# Reading a minibinder's interface with a CHY-type domain

A leucine sits in a helix near the C-terminal end of our target, a CHY-type domain-containing protein. Beyond it runs a glutamate-rich tail, and an earlier helix and a histidine-bearing loop complete the site.

The target's sequence: MKNIHDTPVFGSLVDDKTRCSHYHGPSDIIAILFPCCQRFYPCYKCHEEHSDHPLLKWKKQAFDSKAILCGECGSTLTIHEYVSHSACPTCHASFNPGCKLHYPVYFEWPIETVEE

The starting 78-residue minibinder: SNKEMARIINKAIRELKKELPEEKKVFREIVKLVKNPGYTGKFLIKKVREKIKGVSDKKKERVIERVKEFNKEMDKPK

Modelled complex:
């Protein structure tokens, strides 16, 4: 656990801006609040390593929850704000565009047709 | 919306079908887990192990290897 702008963040952090051992590029600057434990982690792999339970996703009706921490400035964003912006609305630091791959891990999110 | 996630999931499903050609109920149960990204990493492995208890040890080994490959695809750098 490390306090990042006075917000406790859990996981394998490598700096004071929410970068972790799994993802630590210049734009890896967010942490996600997990509804199963009410803790911020930089990524689902940090949650897996530090938890005794599988994660739960955010349901669509809860996307107005302040579940995203910007590690650059310490502001929190709703899920709606996070998925709708390419940069922090407060400090303008760029988000990693590759994070969209993992939206279905954290949030109820549409995945294109998958057949059995 | 998420074409890359769909590609990763579809690849895993096709590989698992090759390992479980006759075990259709078990295959369908694992597909449900793979399509639900909340089960990731070690928790996915644990859940899959529970579902495959009835298959041969050789098939268990191959199925677990396919699920580990899926986890690696999920964990690739952004």
């Amino acid at each position: 656990m490390k306090n990042i702008h006075d917000t406790p963040v859990f996981g394998s952090l490598v700096d004071d801006k929410t970068r972790c051992s799994h993802y630590h590029g210049p734009s890896d600057i967010i942490a996600i609040l997990f509804p199963c434990c009410q803790r911020f982690y930089p990524c689902y792999k940090c949650h897996e390593e530090h938890s005794d339970h599988p994660l739960l996703k955010w349901k669509k009706q809860a996307f107005d929850s302040k579940a995203i921490l910007c590690g650059e400035c310490g502001s929190t964003l709703t899920i709606h704000e996070y998925v709708s912006h390419s940069a922090c609305p407060t400090c303008h630091a760029s988000f990693n565009p590759g994070c969209k791959l993992h939206y279905p891990v954290y949030f109820e999110w549409p995945i294109e047709t998958v057949e059995e | 919306s998420n074409k890359e996630m769909a590609r990763i999931i579809n690849k895993a499903i096709r590989e698992l079908k090759k390992e479980l050609p006759e075990e259709k109920k078990v295959f369908r149960e694992i597909v449900k887990l793979v399509k639900n990204p909340g089960y990731t990493g070690k928790f996915l492995i644990k859940k899959v192990r529970e579902k495959i208890k009835g298959v041969s040890d050789k098939k268990k080994e191959r199925v677990i290897e396919r699920v580990k490959e899926f986890n690696k695809e999920m964990d690739k750098p952004k």

All structures and binding outcomes here are computed, not measured. Every substitution is in the binder, and each mutant is built on the best design so far and compared with it.

## Around the target's His53 loop

Does Asn36→Tyr, in the binder's second helix, help, hurt or leave binding alone? It is predicted to hurt, so Asn36 stays. Both residues only graze the target's Lys57, and the contacts offer no clear explanation.

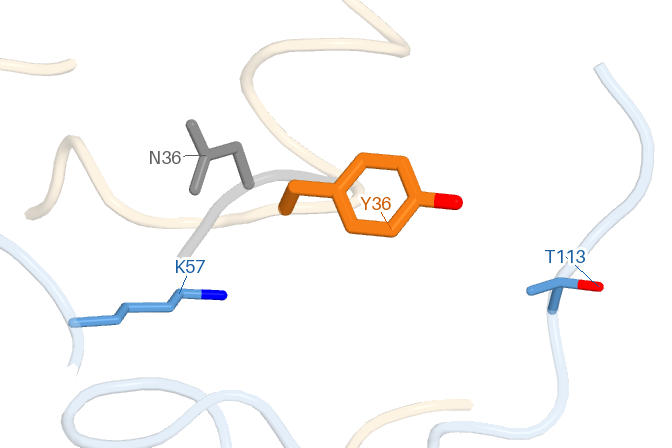
Asn36→Tyr near the target's Lys57 and Thr113, with the old side chain gray, the new one orange and target residues blue. These views use one predicted model apiece and draw its polar contacts as dashes; a bond that most other predictions lack is treated as absent in the text.

How would you characterise Phe43→His, in the third helix? Very unfavourable: predicted binding suffers badly, and Phe43 stays. Phenylalanine lies against the target's Glu48, Asp52, His53 and Pro54, whereas histidine reaches only His53. A smaller, more polar ring probably covers this surface poorly.

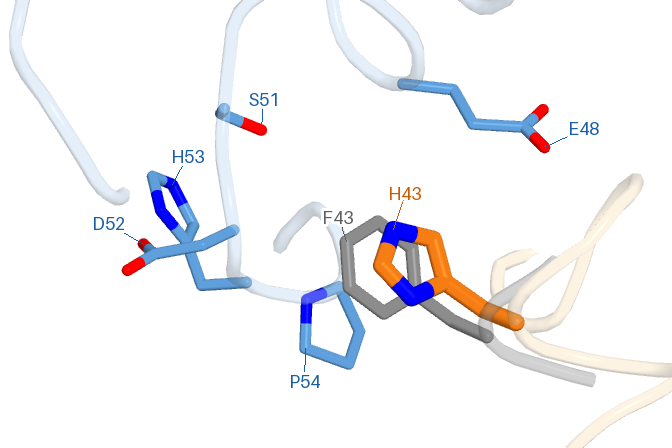
Phe43→His beside the target's Glu48, Asp52, His53 and Pro54.

What is the expected outcome of Pro37→Leu/Phe43→Trp? Probably improved binding, and this mutant becomes the best design so far. In the binder's middle loop, proline touches the target's Pro104, Val105 and Ile111, while leucine keeps only Pro104. Tryptophan gives up Glu48 but still covers Asp52, His53 and Pro54, and the binder's Asn36 gains a backbone hydrogen bond to Lys57. The broader ring may suit this loop, though this comparison cannot divide the credit.

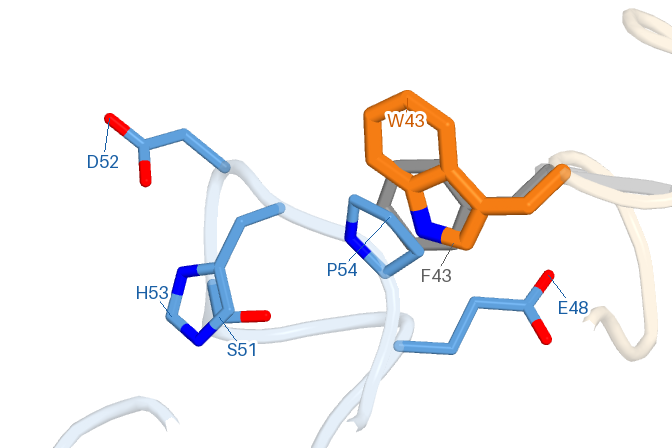
Phe43→Trp beside the target's Glu48, Asp52, His53 and Pro54.

Would you say Asn36→Glu/Trp43→Phe hurts or helps? It hurts in the model, and neither substitution is kept. Glutamate preserves the backbone bond to the target's Lys57, and phenylalanine regains Glu48. The binder's first helix picks up the target's Thr113, but its Lys3 loses Glu112. Either substitution could be responsible.

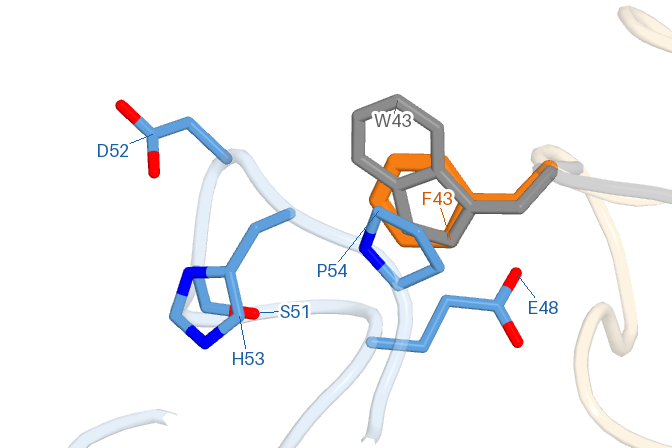
Trp43→Phe against the target's Glu48, Asp52, His53 and Pro54.

## The Leu101 patch and the Glu48 edge

How do you rate Met5→Ile/Lys76→Thr? The pair is predicted to hurt greatly and is dropped. In the first helix, isoleucine retains methionine's contacts with the target's Leu101 and Ile111 and adds Pro104. In the binder's tail, threonine loses lysine's faint touch on Leu101. The binder's Ser1 and Lys3 also part from Glu112, and its Asn2 from Pro104. A branched side chain might displace the N-terminus, but the two substitutions cannot be separated.

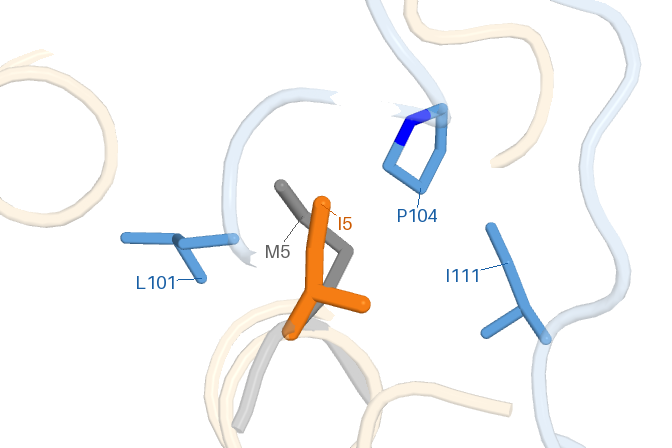
Met5→Ile among the target's Leu101, Pro104 and Ile111.

What effect does Trp43→Lys have? A strongly unfavourable one on computed binding, so tryptophan stays. Lysine hydrogen-bonds with the target's Glu48 and the backbone of Ser51, but abandons Asp52, His53 and Pro54. The binder's Lys42 loses its own bond to Glu48, and Ile9 leaves the target's Ile111. Even beside acidic residues, a positive charge seems a poor replacement for a broad ring.

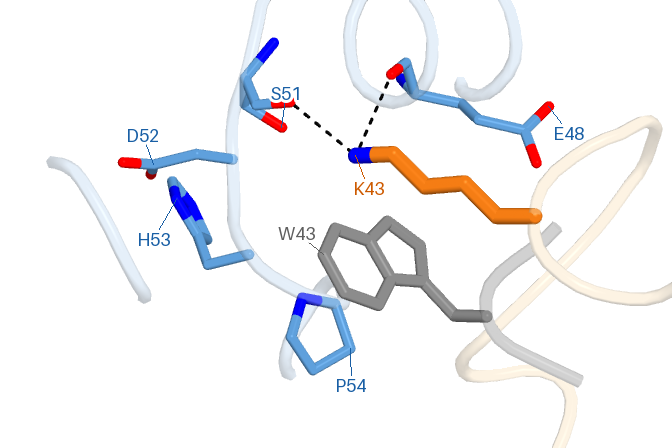
Trp43→Lys near the target's Glu48, Ser51, Asp52, His53 and Pro54.

What should we expect from Lys3→Tyr/Lys42→Tyr? Probably much diminished binding, and both lysines stay. Lys3, in the first helix, rests against the target's Glu112, while Lys42, in the third, lies along Glu48 and bonds to it through the backbone. Losing positive charge beside these glutamates may matter, but the mutant cannot be placed reliably on the target, so its contacts are unknown.

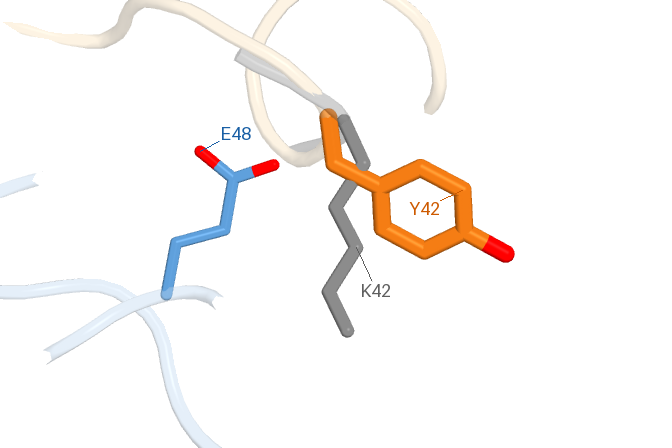
Lys42→Tyr near the target's Glu48, with the mutant laid onto the earlier design's pose.

Is Ile8→Val, in the first helix, a help or a hindrance? A predicted hindrance, so Ile8 remains. Isoleucine just brushes the target's Leu101, and the shorter valine makes no consistent contact. Although the binder's Leu37 and Lys78 gain contacts, the missing methyl group may weaken the edge of this hydrophobic patch.

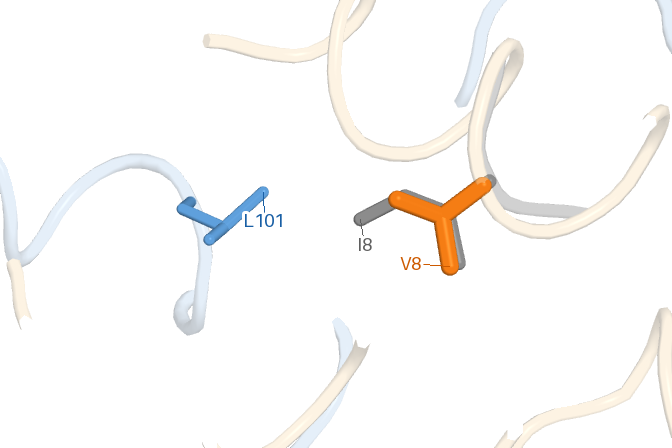
Ile8→Val near the target's Leu101.

Is Met5→Tyr helpful, harmful or neutral? Very harmful by prediction, and methionine stays. Tyrosine keeps the target's Leu101 and adds His102, Pro104 and Val105, but loses Ile111. Meanwhile the binder's Asn2 loses its hydrogen bond to the Leu101 backbone. Flexible methionine plausibly fits here without disturbing its neighbours, as a rigid ring or branched chain may not.

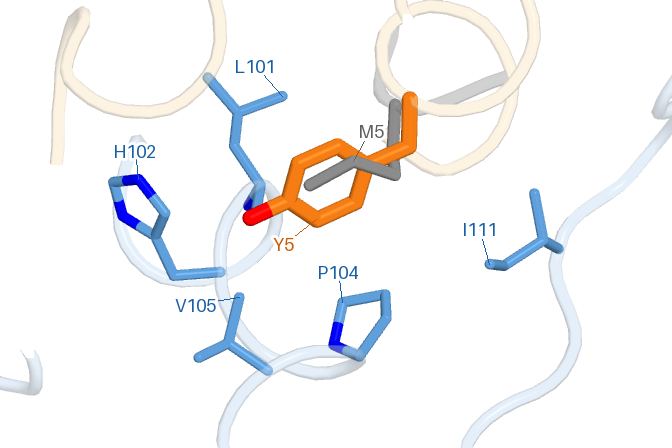
Met5→Tyr among the target's Leu101, His102, Pro104, Val105 and Ile111.

## Between the His53 loop and the acidic tail

How would you describe the effect of Trp43→Phe/Pro77→Tyr? Highly unfavourable in the model, so both are discarded. Phenylalanine again adds the target's Glu48. In the binder's tail, proline rests on the target's Tyr23, while tyrosine makes backbone hydrogen bonds to Tyr23 and His102 and touches Gly98 and Leu101. The binder's Lys3 loses Glu112, but the largely richer contacts do not explain the decline.

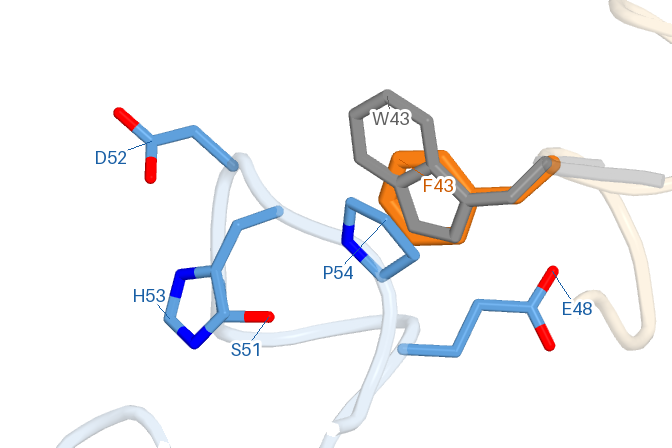
Trp43→Phe alongside the target's Glu48, Asp52, His53 and Pro54.

What is the likely result of Asn2→Asp/Ala6→Lys? Predicted binding falls sharply, and neither is retained. Lysine, in the first helix, turns alanine's glancing contact with the target's Glu112 into a salt bridge. Aspartate, however, merely skims Trp109, giving up asparagine's hydrogen bonds to the Lys100 and Leu101 backbone and its contact with Pro104. The binder's Ser1 and Lys3 also lose Glu112. Aspartate lacks the amide that donates hydrogen bonds, a plausible cause, though lysine may contribute.

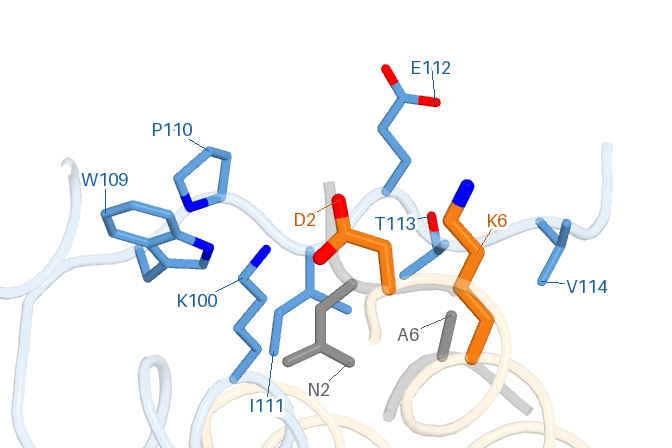
Asn2→Asp/Ala6→Lys near the target's Lys100, Trp109, Pro110, Ile111 and Glu112.

Does Trp43→Phe on its own hurt or help? It is predicted to hurt greatly, so Trp43 stays. Phenylalanine keeps the target's Asp52, His53 and Pro54 and adds Glu48, yet the binder's distant Ser1 and Asn2 lose their hydrogen bonds to Glu112, Lys100 and Leu101. This isolates a preference for tryptophan in this design. Local contacts do not explain it, but the larger ring may steady the whole binder's position.

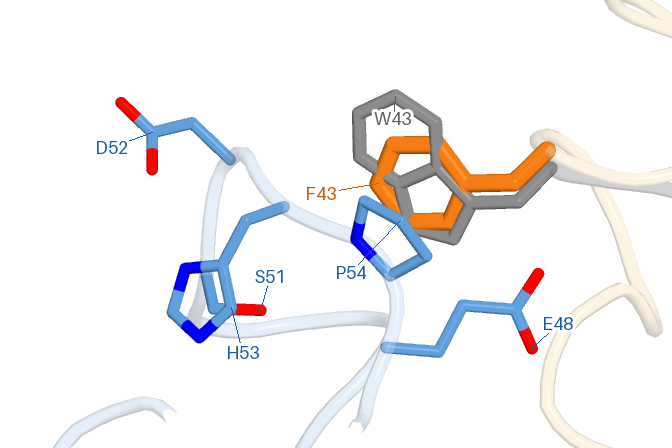
Trp43→Phe by the target's Glu48, Asp52, His53 and Pro54.

How does Glu4→Asp/Ala6→Phe rate? It hurts modelled binding badly and is set aside. In the first helix, the shorter aspartate scarcely reaches the target's Leu101, against which glutamate rests. Phenylalanine presses on Glu112 and Thr113, which alanine only brushes. The binder's Asn2 trades its bonds to Lys100 and Leu101 for one to the Pro110 backbone, and Ser1 loses its bond to Glu112. Lost reach, added bulk or both may shift the helix.

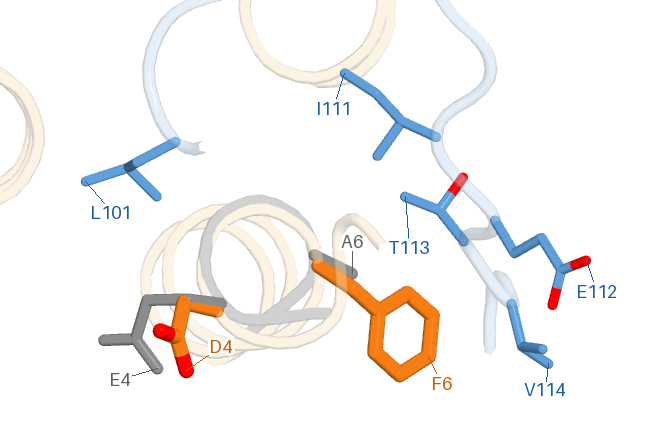
Glu4→Asp/Ala6→Phe near the target's Leu101, Ile111, Glu112 and Thr113.

What is the character of Leu37→Ile, in the middle loop? Unfavourable: computed binding suffers, and leucine stays. Isoleucine keeps the target's Pro104 and adds Ile111, so the contacts do not account for the result.

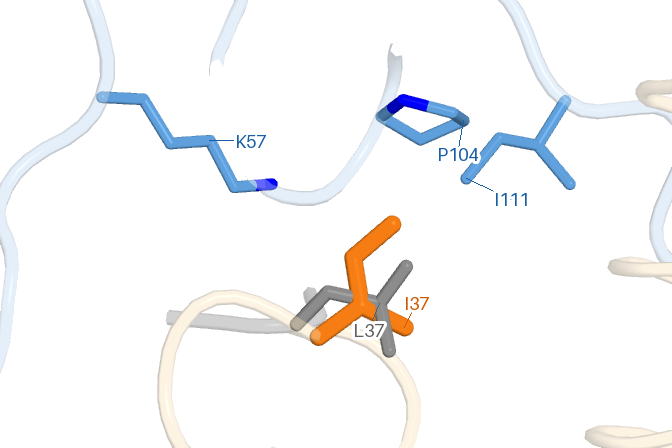
Leu37→Ile near the target's Lys57, Pro104 and Ile111.

## The binder's two ends

What outcome would you expect for Lys78→Val, at the binder's C-terminus? Probably improved binding, making this the best design so far. Lysine touches only the target's Leu101. Valine nestles among Tyr23, Gly98, Cys99 and Leu101, and its backbone hydrogen-bonds to Asn96. A compact hydrophobic side chain apparently suits this mostly nonpolar corner better than a long, charged one.

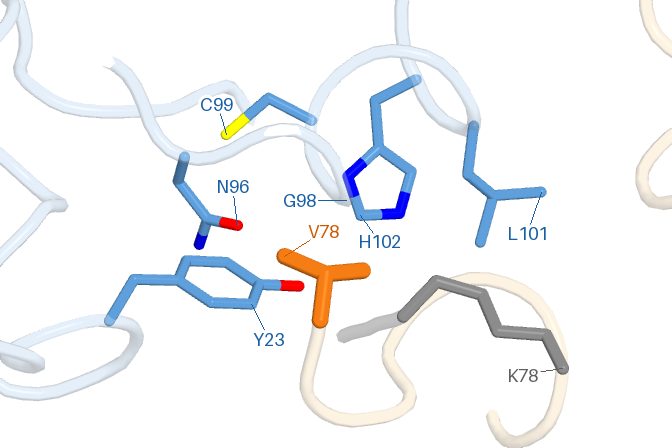
Lys78→Val among the target's Tyr23, Asn96, Gly98, Cys99 and Leu101.

Will Asn2→Ala help or hurt? The prediction is that it hurts, so Asn2 remains. Asparagine bonds to the target's backbone at Lys100, Leu101 and Pro110 and touches Pro104, whereas alanine only skims Pro110 and Glu112. The binder's Ser1 and Lys3 lose Glu112, and Asn10 loses its bond to Thr113. This single substitution supports the idea that the amide anchors the N-terminus.

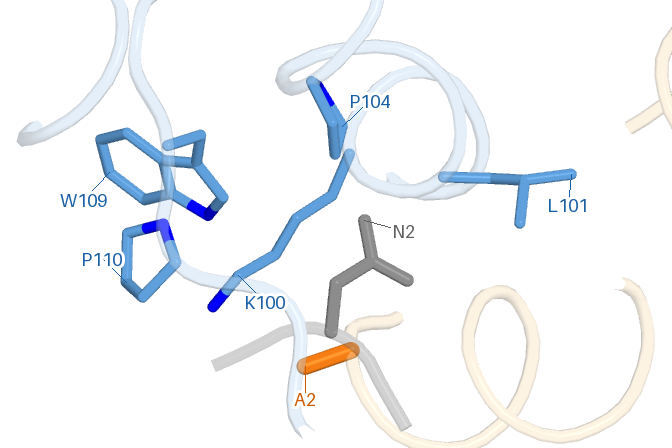
Asn2→Ala near the target's Lys100, Leu101, Pro104 and Pro110.

Where would you place Lys76→Tyr: helpful, harmful or neutral? Very harmful to predicted binding, and it is not kept. In this design, lysine lies against the target's Leu101, but tyrosine finds no lasting contact. The binder's Val78 loses Leu101 and its bond to Asn96, despite a new salt bridge from Asp75 to the target's Lys45. Lysine's flexible hydrocarbon stem may help seat the tail.

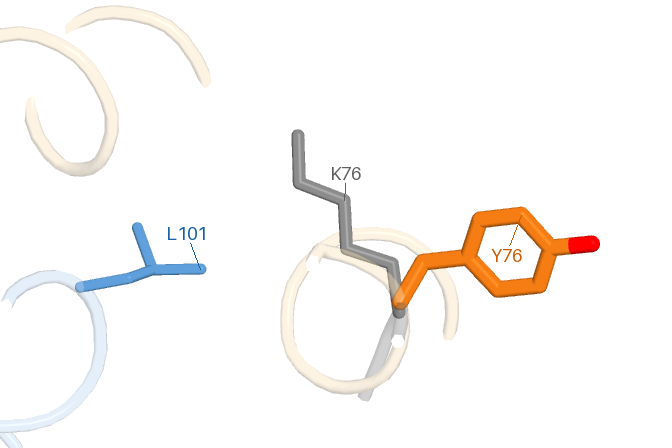
Lys76→Tyr near the target's Leu101.

## What this target asks of a binder

The best design overall carries Pro37→Leu/Phe43→Trp/Lys78→Val. It is predicted to bind far better than the starting design, with a confidently modelled interface.

Its sequence: SNKEMARIINKAIRELKKELPEEKKVFREIVKLVKNLGYTGKWLIKKVREKIKGVSDKKKERVIERVKEFNKEMDKPV

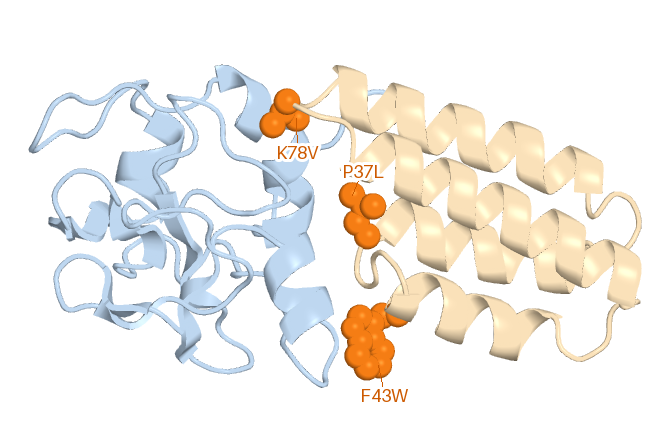
The final complex, with the target pale blue, the binder pale orange and side chains that differ from the start as orange spheres.

The predictions favor a binder that surrounds the target's Leu101 and covers its His53 loop. Around Leu101, they favor a hydrogen-bonding amide at binder position 2, flexible methionine at 5, isoleucine at 8, lysine at 76 and compact, hydrophobic valine at 78. Over Asp52, His53 and Pro54, they favor tryptophan's broad ring at 43. At 37, beside Pro104, leucine fares better than isoleucine.

The binder's Lys3 and Lys42 face the target's glutamates, Glu4 reaches Leu101, and Ala6 stays small, although these positions are tested only in pairs. Its Asn10, Arg14 and Lys35 make polar contacts with the target's tail but remain untested.

The predictions discourage smaller or charged residues at 43, tyrosine at 5, 36 or 76, and replacements that loosen Asn2's hold on the target's backbone. Extra contacts or a new salt bridge at one spot are no assurance of better predicted binding, especially when anchoring bonds vanish elsewhere.